The target was peptidyl-prolyl cis-trans isomerase FKBP53 from Arabidopsis thaliana.

Target sequence: SQVRTYPNGLIVEELSMGKPNGKRADPGKTVSVRYIGKLQKNGKIFDSNIGKSPFKFRLGIGSVIKGWDVGVNGMRVGDKRKLTIPPSMGYGVKGAGGQIPPNSWLTFDVELINVQLEHHHHHH

Starting binder: MEEEFEHLSFFQMFQFIHAARNGKISYETVVALKEQAKRSKNFTPDQREELLEQLEEVLEEMK

Predicted starting complex, target first:
């Protein structure tokens, strides 16, 4: 499997591939994902939407943490990736409530479920 | 205009809180998120309290 490592510690690992001609997640598009999120230090799951509705977000615009904007970019529907996200691309010194402490490294197993075309075509 | 918020998990709410702090979400949307945090059955009392505290901070910063 292919692994990409970035200077700041972000690791993007291809776990499995969906269909080669599947819709591609590109910046500006609305994507749907399923995921399992864990604290790297102890493997504790802090959230997962497995068995629930996919989570929709607009890719590449900062609507999610930076590790997701980089790590989901280029996935095709059905692809699965493991993301190892440093605090600087996650929730930093603030953390996220009581479930993600300050300065946490995170891992996510992410599956791309769907991609919608980006459009602000209210007029169409 | 308003996204479907009824099914957001605790973590997904924090994704939107993060986006709001980065100027990517309108004041009106943050108000809607706060109302959903009050009403949603998805959260324990402790999670709800934390979400409301964070959303109130964001709204105050936007004033």
């Amino acid at each position: 499997s292919q692994v990409r490592t970035y200077p700041n510690g972000l690791i993007v690992e291809e776990l499995s591939m969906g269909k080669p001609n599947g819709k591609r997640a590109d910046p500006g598009k609305t994507v749907s994902v399923r995921y399992i999120g864990k604290l790297q230090k102890n493997g504790k799951i802090f959230d997962s939407n497995i068995g629930k509705s996919p989570f929709k977000f607009r890719l590449g615009i900062g609507s999610v943490i930076k590790g997701w904007d980089v790590g989901v970019n280029g996935m095709r529907v059905g692809d699965k990736r493991k993301l190892t996200i440093p605090p600087s691309m996650g929730y930093g010194v603030k953390g996220a409530g009581g479930q993600i402490p300050p300065n946490s490294w995170l891992t996510f197993d992410v599956e791309l479920i769907n991609v919608q075309l980006e459009h602000h075509h209210h007029h169409h | 205009m308003e996204e479907e918020f009824e099914h957001l998990s605790f973590f997904q709410m924090f994704q939107f809180i993060h986006a709001a702090r980065n100027g990517k979400i309108s004041y009106e949307t943050v108000v809607a998120l706060k109302e959903q945090a009050k009403r949603s059955k998805n959260f324990t009392p402790d999670q709800r309290e934390e979400l409301l505290e964070q959303l109130e901070e964001v709204l105050e910063e936007m004033k």

All structures and outcomes below were computed from models of the binding interface, not measured.

## Design 1

Together, L8D, H18M, A19S and Q47Y were predicted to destabilize the complex severely and were dropped. In the starting binder, H18 and A19 of helix 1 lay against target I65 and S63, while L8 and Q47 grazed target F55 and Q99. The variant could not be placed reliably, and no single mutation could be blamed.

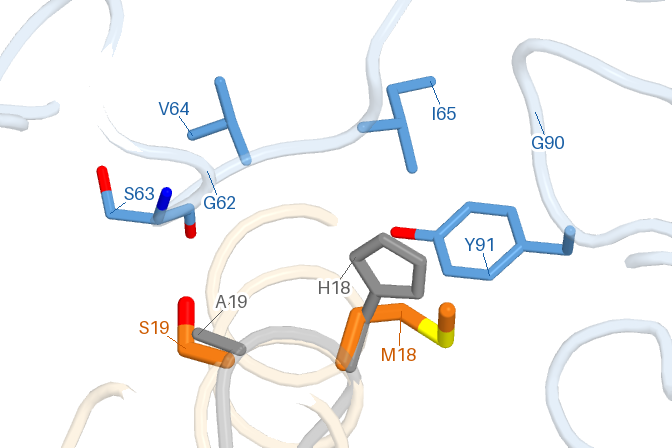
H18M and A19S laid onto the parent's pose near target S63, I65 and Y91, with old side chains gray, new ones orange and target residues blue. Dashes in these pictures mark polar contacts in a single prediction; the text goes by what most predictions agree on, which may be fewer bonds.

## Design 2

With Q15R, the binder was expected to bind far less strongly, so the parent stayed. Binder Q15, in helix 1, touched target F55 and V64 and hydrogen-bonded to the backbone of I65. Arginine left the pose uncertain, probably because a longer, charged side chain could not make that bond in such hydrophobic surroundings.

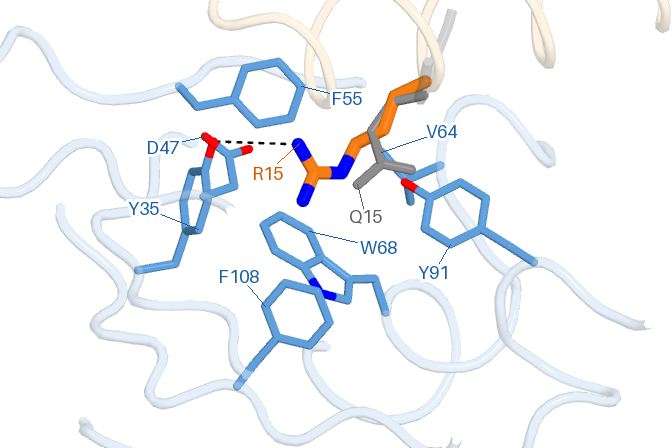
Q15R among target F55, V64, W68 and Y91.

## Design 3

In this binder, F14W with K24F reduced predicted binding, and neither was kept. Binder F14, in helix 1, had rested on target Y91 and A96, and loop residue K24 on target I61. No dependable pose emerged, so any crowding by the bulkier rings remained conjecture.

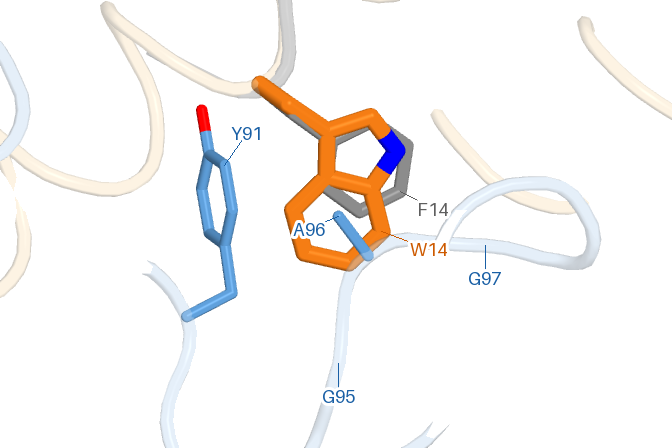
F14W beside target Y91, A96 and G97.

## Design 4

F14V and A19V weakened modelled binding and were discarded. Valine may have been too short to replace the binder's F14 ring against target Y91 and A96, or too bulky where A19 met target S63. Both changes also put β-branched residues into a helix, which generally disfavors them. The variant's placement was too uncertain to separate these explanations.

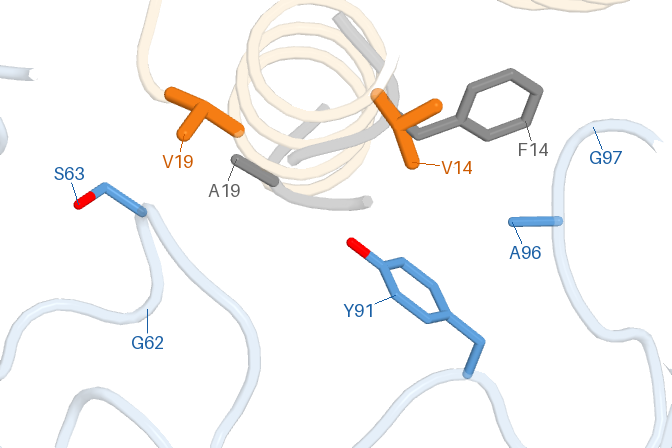
F14V and A19V with target S63, Y91 and A96.

## Design 5

For S9D, predicted binding moved neither clearly up nor down, and the parent was retained. Binder S9, just before helix 1, had hydrogen-bonded to target D47. Aspartate, a poor partner for another carboxylate, made no lasting contact. The binder also adopted a different pose, so the tie did not show that the bond was dispensable.

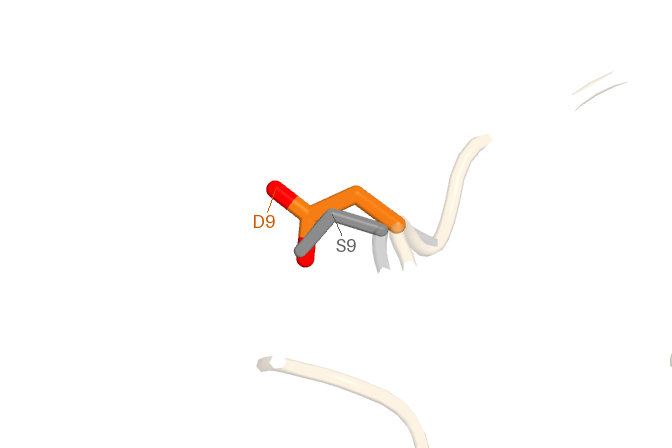
S9D with the parent laid onto the new pose and no target residue close enough to draw.

## Design 6

Introducing F10E and F11K decreased predicted affinity, and both were rejected. In helix 1, binder F10 lay on target G97, while F11 filled a largely aromatic pocket formed by target Y35, F46, D47, W68, Y91, I100 and F108. The variant had no reliable pose. Placing a charge in that pocket was the likelier cause, although the mutations were not separated.

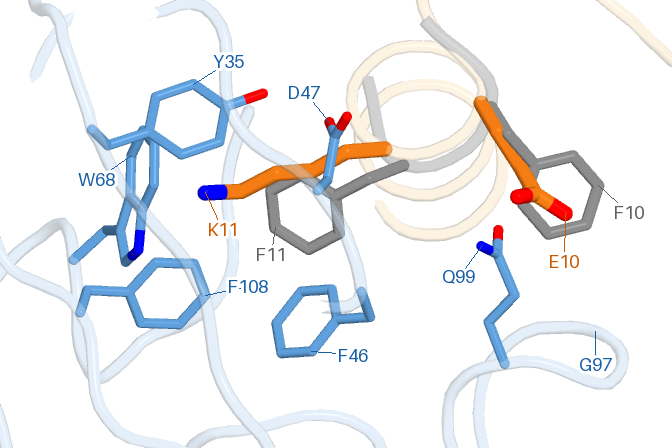
F11K and F10E laid onto the parent's pose near target Y35, F46, W68 and G97.

## Design 7

D46K left the modelled complex about as stable as before and was not adopted. Neither side chain at this position in binder helix 3 held a contact with the target, which probably explained why reversing the charge mattered so little.

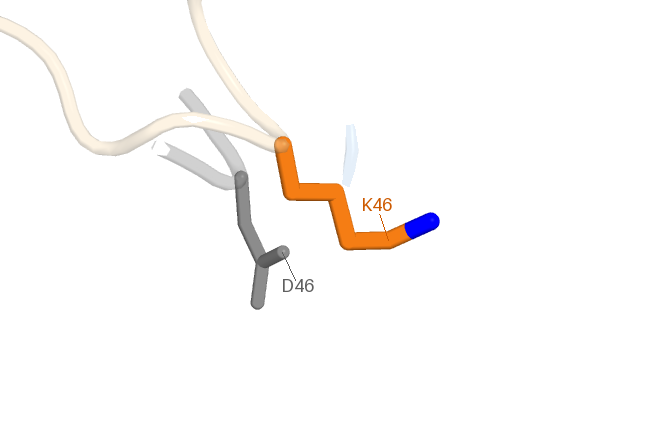
D46K, with no target residue near enough to draw.

## Design 8

With F16Y and R21Q, the binder was expected to bind about as strongly, so the parent stood. In helix 1, tyrosine preserved the contact of binder F16 with target F55. Glutamine removed the positive charge that binder R21 had held near target K94 but formed nothing in its place. Binder F11 also lost touch with target W68, so small effects may have cancelled.

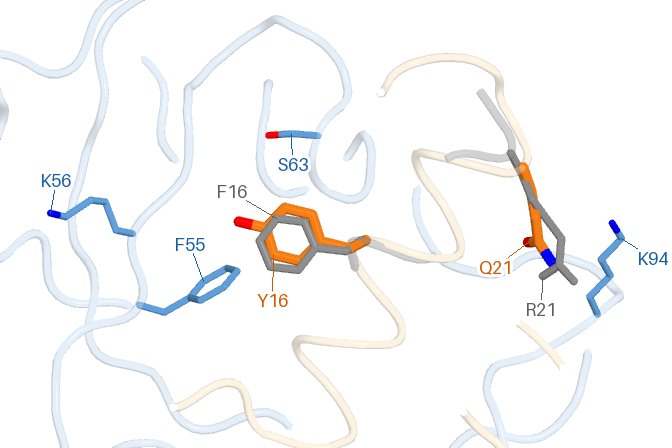
F16Y and R21Q near target F55 and K94.

## Design 9

F11L reduced predicted binding and was not carried forward. Leucine kept the binder position hydrophobic, yet the complex could no longer be modelled with confidence. This suggested that the pocket lined by target Y35, F46 and Y91 needed the size and flat face of an aromatic ring.

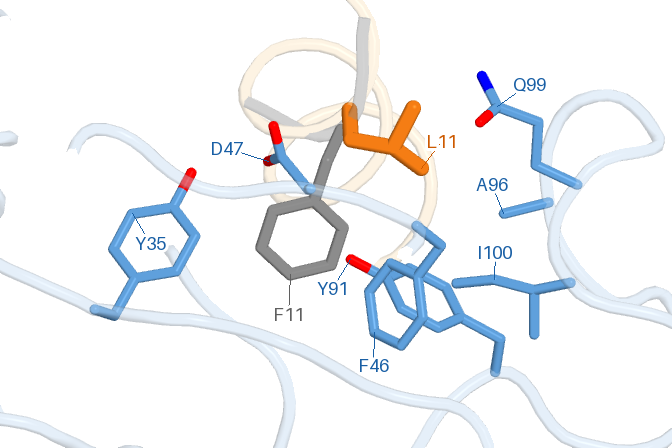
F11L among target Y35, F46, Y91 and I100.

## Design 10

E4L strengthened modelled binding, and this design became the parent. Binder E4, in the N-terminal loop, had made no persistent contact, whereas leucine settled against target K56, presumably along the hydrocarbon part of the lysine. The gain came even though binder F11 traded target Y35, W68 and Y91 for Q99.

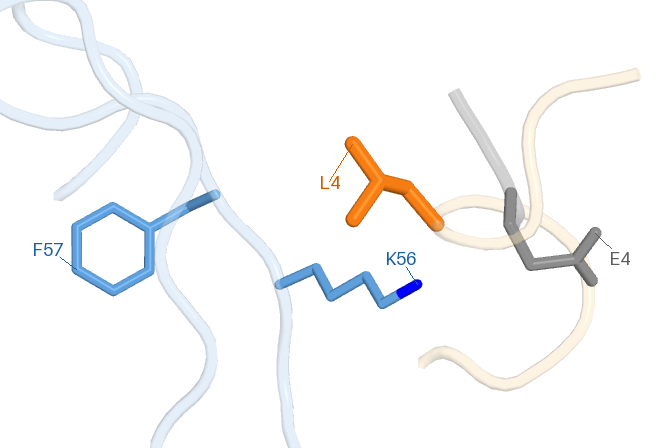
E4L beside target K56 and F57, with the parent laid onto the new pose.

## Design 11

For K24A, the predicted direction of binding was downward, so the lysine stayed. In the parent, binder K24 lay against target G62, while alanine only brushed the target's I61–S63 loop. A long side chain seemed necessary to reach that surface, and a new hydrogen bond from binder E50 to the backbone of target G97 did not compensate.

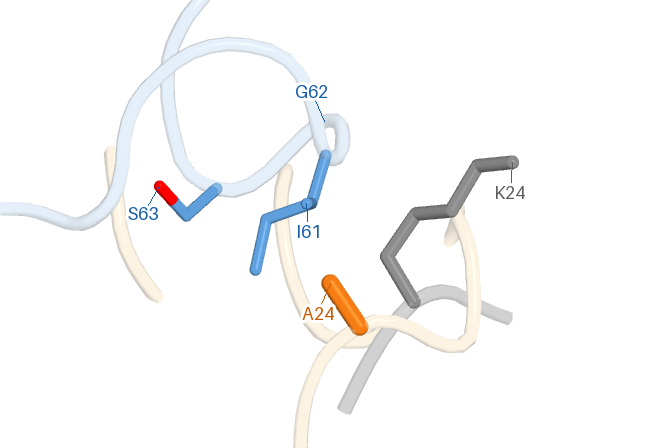
K24A next to target I61, G62 and S63.

## Design 12

Introducing A19G and I25L left predicted affinity about unchanged, and the parent was kept. Glycine only skimmed target G62 and S63, while L25, in the binder loop after helix 1, took over the S63 contact from A19. Binder F11 exchanged target Q99 for Y91 and F108, and the backbone of binder Q15 hydrogen-bonded to Y91, without a net benefit.

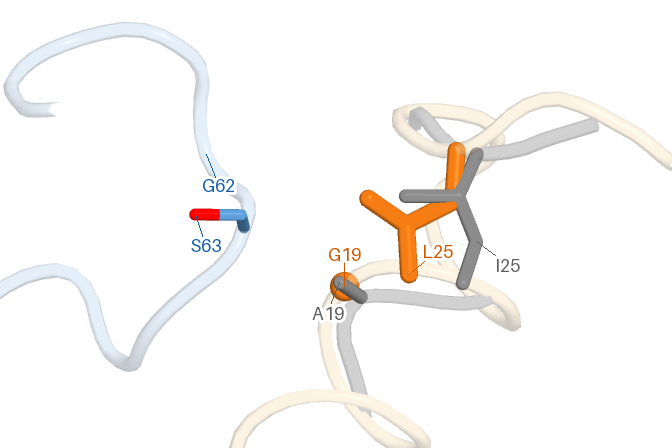
A19G and I25L at target G62 and S63.

## Design 13

S9T with F14Y was predicted to destabilize the complex and was dropped. Binder T9 kept the hydrogen bond to target D47 and also pressed against it. Binder Y14 added target Y91 to the A96 and G97 contacts of F14, and binder F11 regained target Y35, Y91 and F108 while losing Q99. These contacts did not explain the decline.

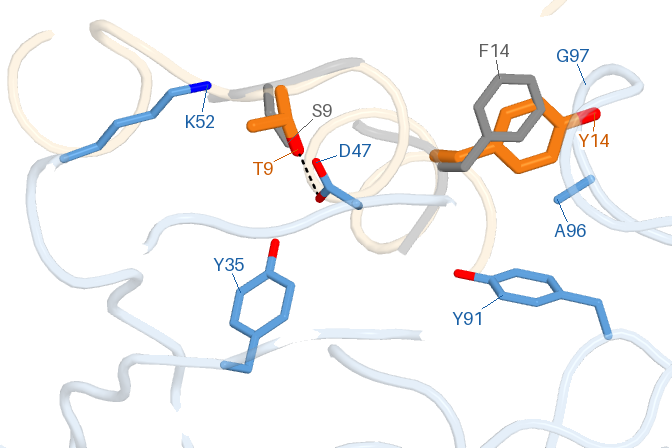
F14Y and S9T with target D47, Y91, A96 and G97.

## Design 14

With L8F, F11Y, Q12M and E50M, the binder was expected to bind much less strongly, and none was retained. Methionine could not reproduce the hydrogen bond from binder Q12 to target Y35, and tyrosine brought a hydroxyl to the F11 pocket. Binder L8 had lain on target F55, and E50 had grazed target G97. Without a trustworthy pose, the cause remained open.

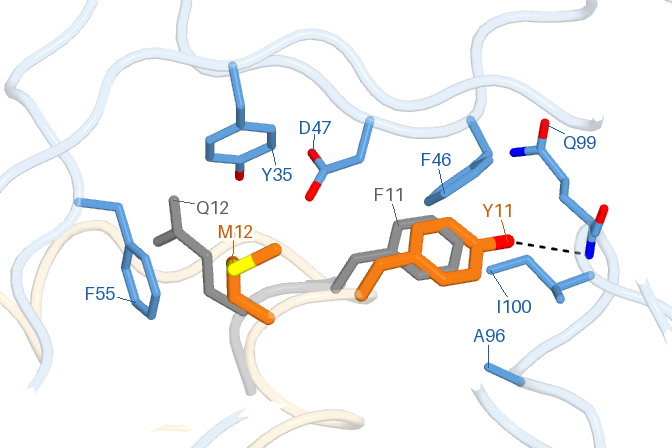
F11Y and Q12M near target Y35, F46 and F55.

## Design 15

F14M with H18E sharply reduced predicted binding, leaving the parent in place. The pair removed rings from binder helix 1: F14 had covered target A96 and G97, and H18 had met target I65. Glutamate was plausibly a poor neighbor for isoleucine, but the model gave no firm pose to confirm it.

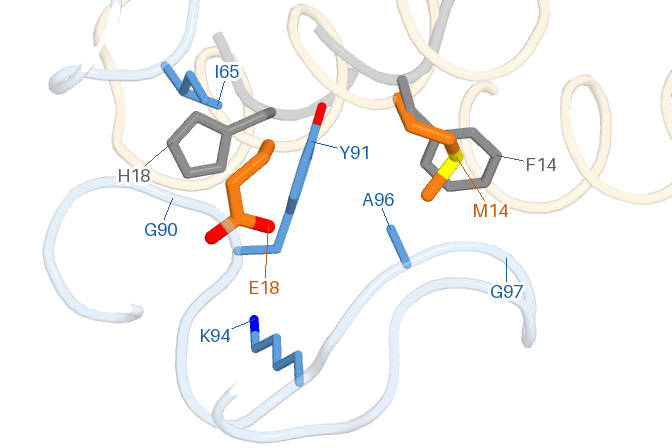
F14M and H18E near target I65, Y91, A96 and G97.

## Design 16

F10D, F14Y, T29D and E50R greatly strengthened modelled binding and gave the next parent. Binder D10 gave up the contact with target G97, while R50 in helix 3 now lay against that glycine, which E50 had only grazed. Binder Y14 stayed on target A96 and G97, and position 29 in helix 2 remained off the interface. Binder F11 left target Q99 and recovered Y35, Y91 and F108.

Both F14Y and that F11 rearrangement had also appeared in design 13, so neither alone guaranteed a gain. Credit belonged to the combination.

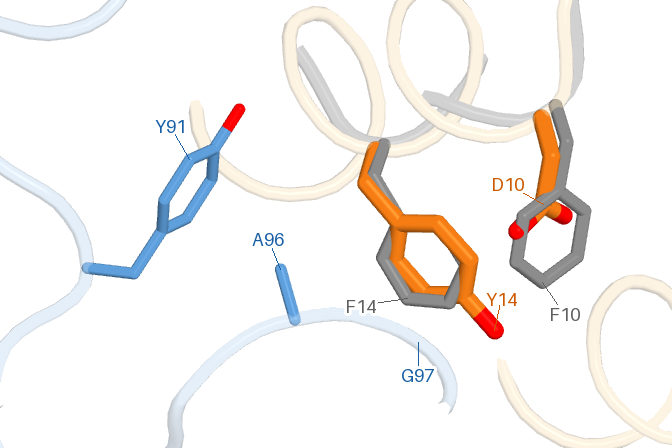
F14Y and F10D near target Y91, A96 and G97.

## Design 17

For L8V, S9P, Y14S and Q15R, predicted binding went steeply downward, and the set was discarded. Valine and serine shortened the binder side chains facing target F55 and A96, and proline could not replace the S9 hydrogen bond to target D47. Binder Q15 had been hydrogen-bonded to target I65 and Y91. No reliable pose was found, as with Q15R alone in design 2.

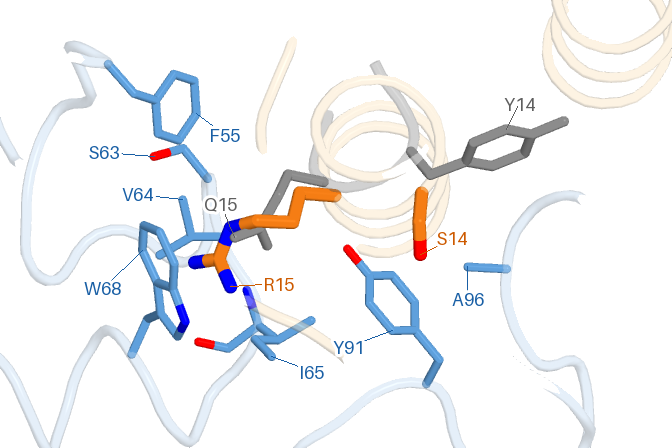
Q15R and Y14S laid onto the parent's pose near target V64, I65, Y91 and A96.

## Design 18

Introducing A19G and I25L into the current parent increased predicted affinity, and both were carried forward. As in design 12, binder L25 replaced A19 against target S63, while G19 made only glancing contact. This time binder F16 also reached target F57, and binder R21 no longer pressed on target K94. The pair's value therefore seemed to depend on the surrounding sequence.

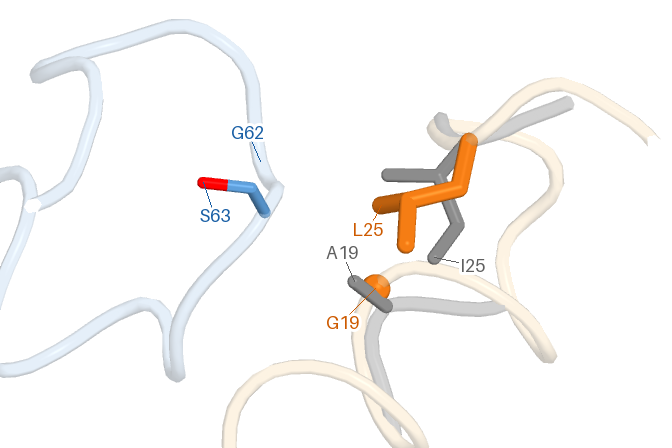
A19G and I25L beside target G62 and S63.

## Design 19

R21E with E61K was predicted to stabilize the complex, and both were kept. In binder helix 1, glutamate turned the like-charge pairing of R21 with target K94 into a salt bridge. Binder position 61, in helix 3, stayed out of contact. The bridge was thus the likelier source of the gain, consistent with the lack of benefit from neutral Q21 in design 8, though neither change was tested alone.

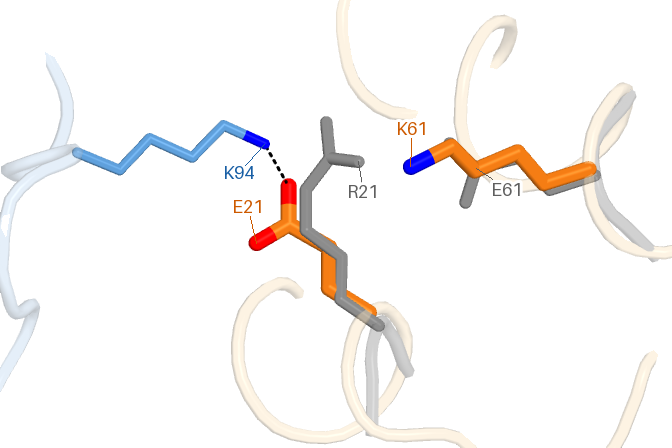
R21E and E61K, with target K94.

## The resulting binder

Design 19 was the best overall, with a confidently modelled interface and far stronger predicted binding than the start. It carried E4L, F10D, F14Y, A19G, R21E, I25L, T29D, E50R and E61K.

Final binder: MEELFEHLSDFQMYQFIHGAENGKLSYEDVVALKEQAKRSKNFTPDQRERLLEQLEEVLEKMK

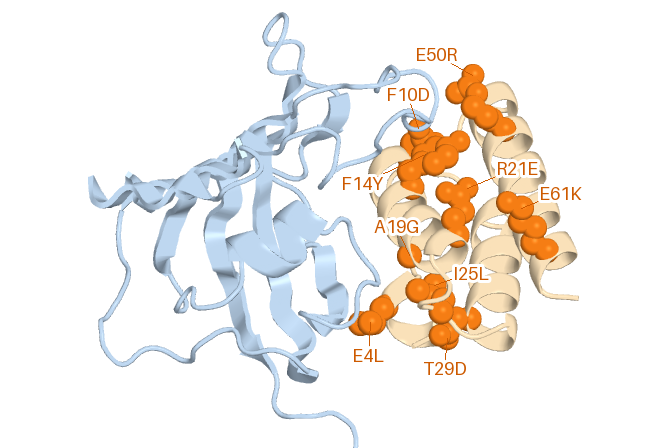
The final complex, with the target pale blue, the binder pale orange and side chains that differ from the start as orange spheres.

## What the predictions favored

The predictions favored an interface built on binder helix 1, with phenylalanine at 11 in the target's aromatic pocket and glutamine at 15 bonding to the backbone of target I65. Around these, the best design kept binder S9 and Q12 as hydrogen-bond partners for target D47 and Y35. It also kept L8 and F16 on target F55, H18 on target I65, and a phenylalanine-sized ring at 14 over target A96 and G97.

At the edges, the models preferred leucine at binder position 4 against target K56 and a long side chain at 24 by target G62. Within combinations, they also favored glutamate at 21 opposite target K94, arginine at 50 on target G97, and G19 with L25 at target S63.

The clearest mutations to avoid were F11L, Q15R and K24A, each of which lowered predicted binding by itself. Lysine or tyrosine at binder position 11, anything other than phenylalanine or tyrosine at 14, and replacements of H18 appeared only in losing combinations, making them suspect without proving them harmful.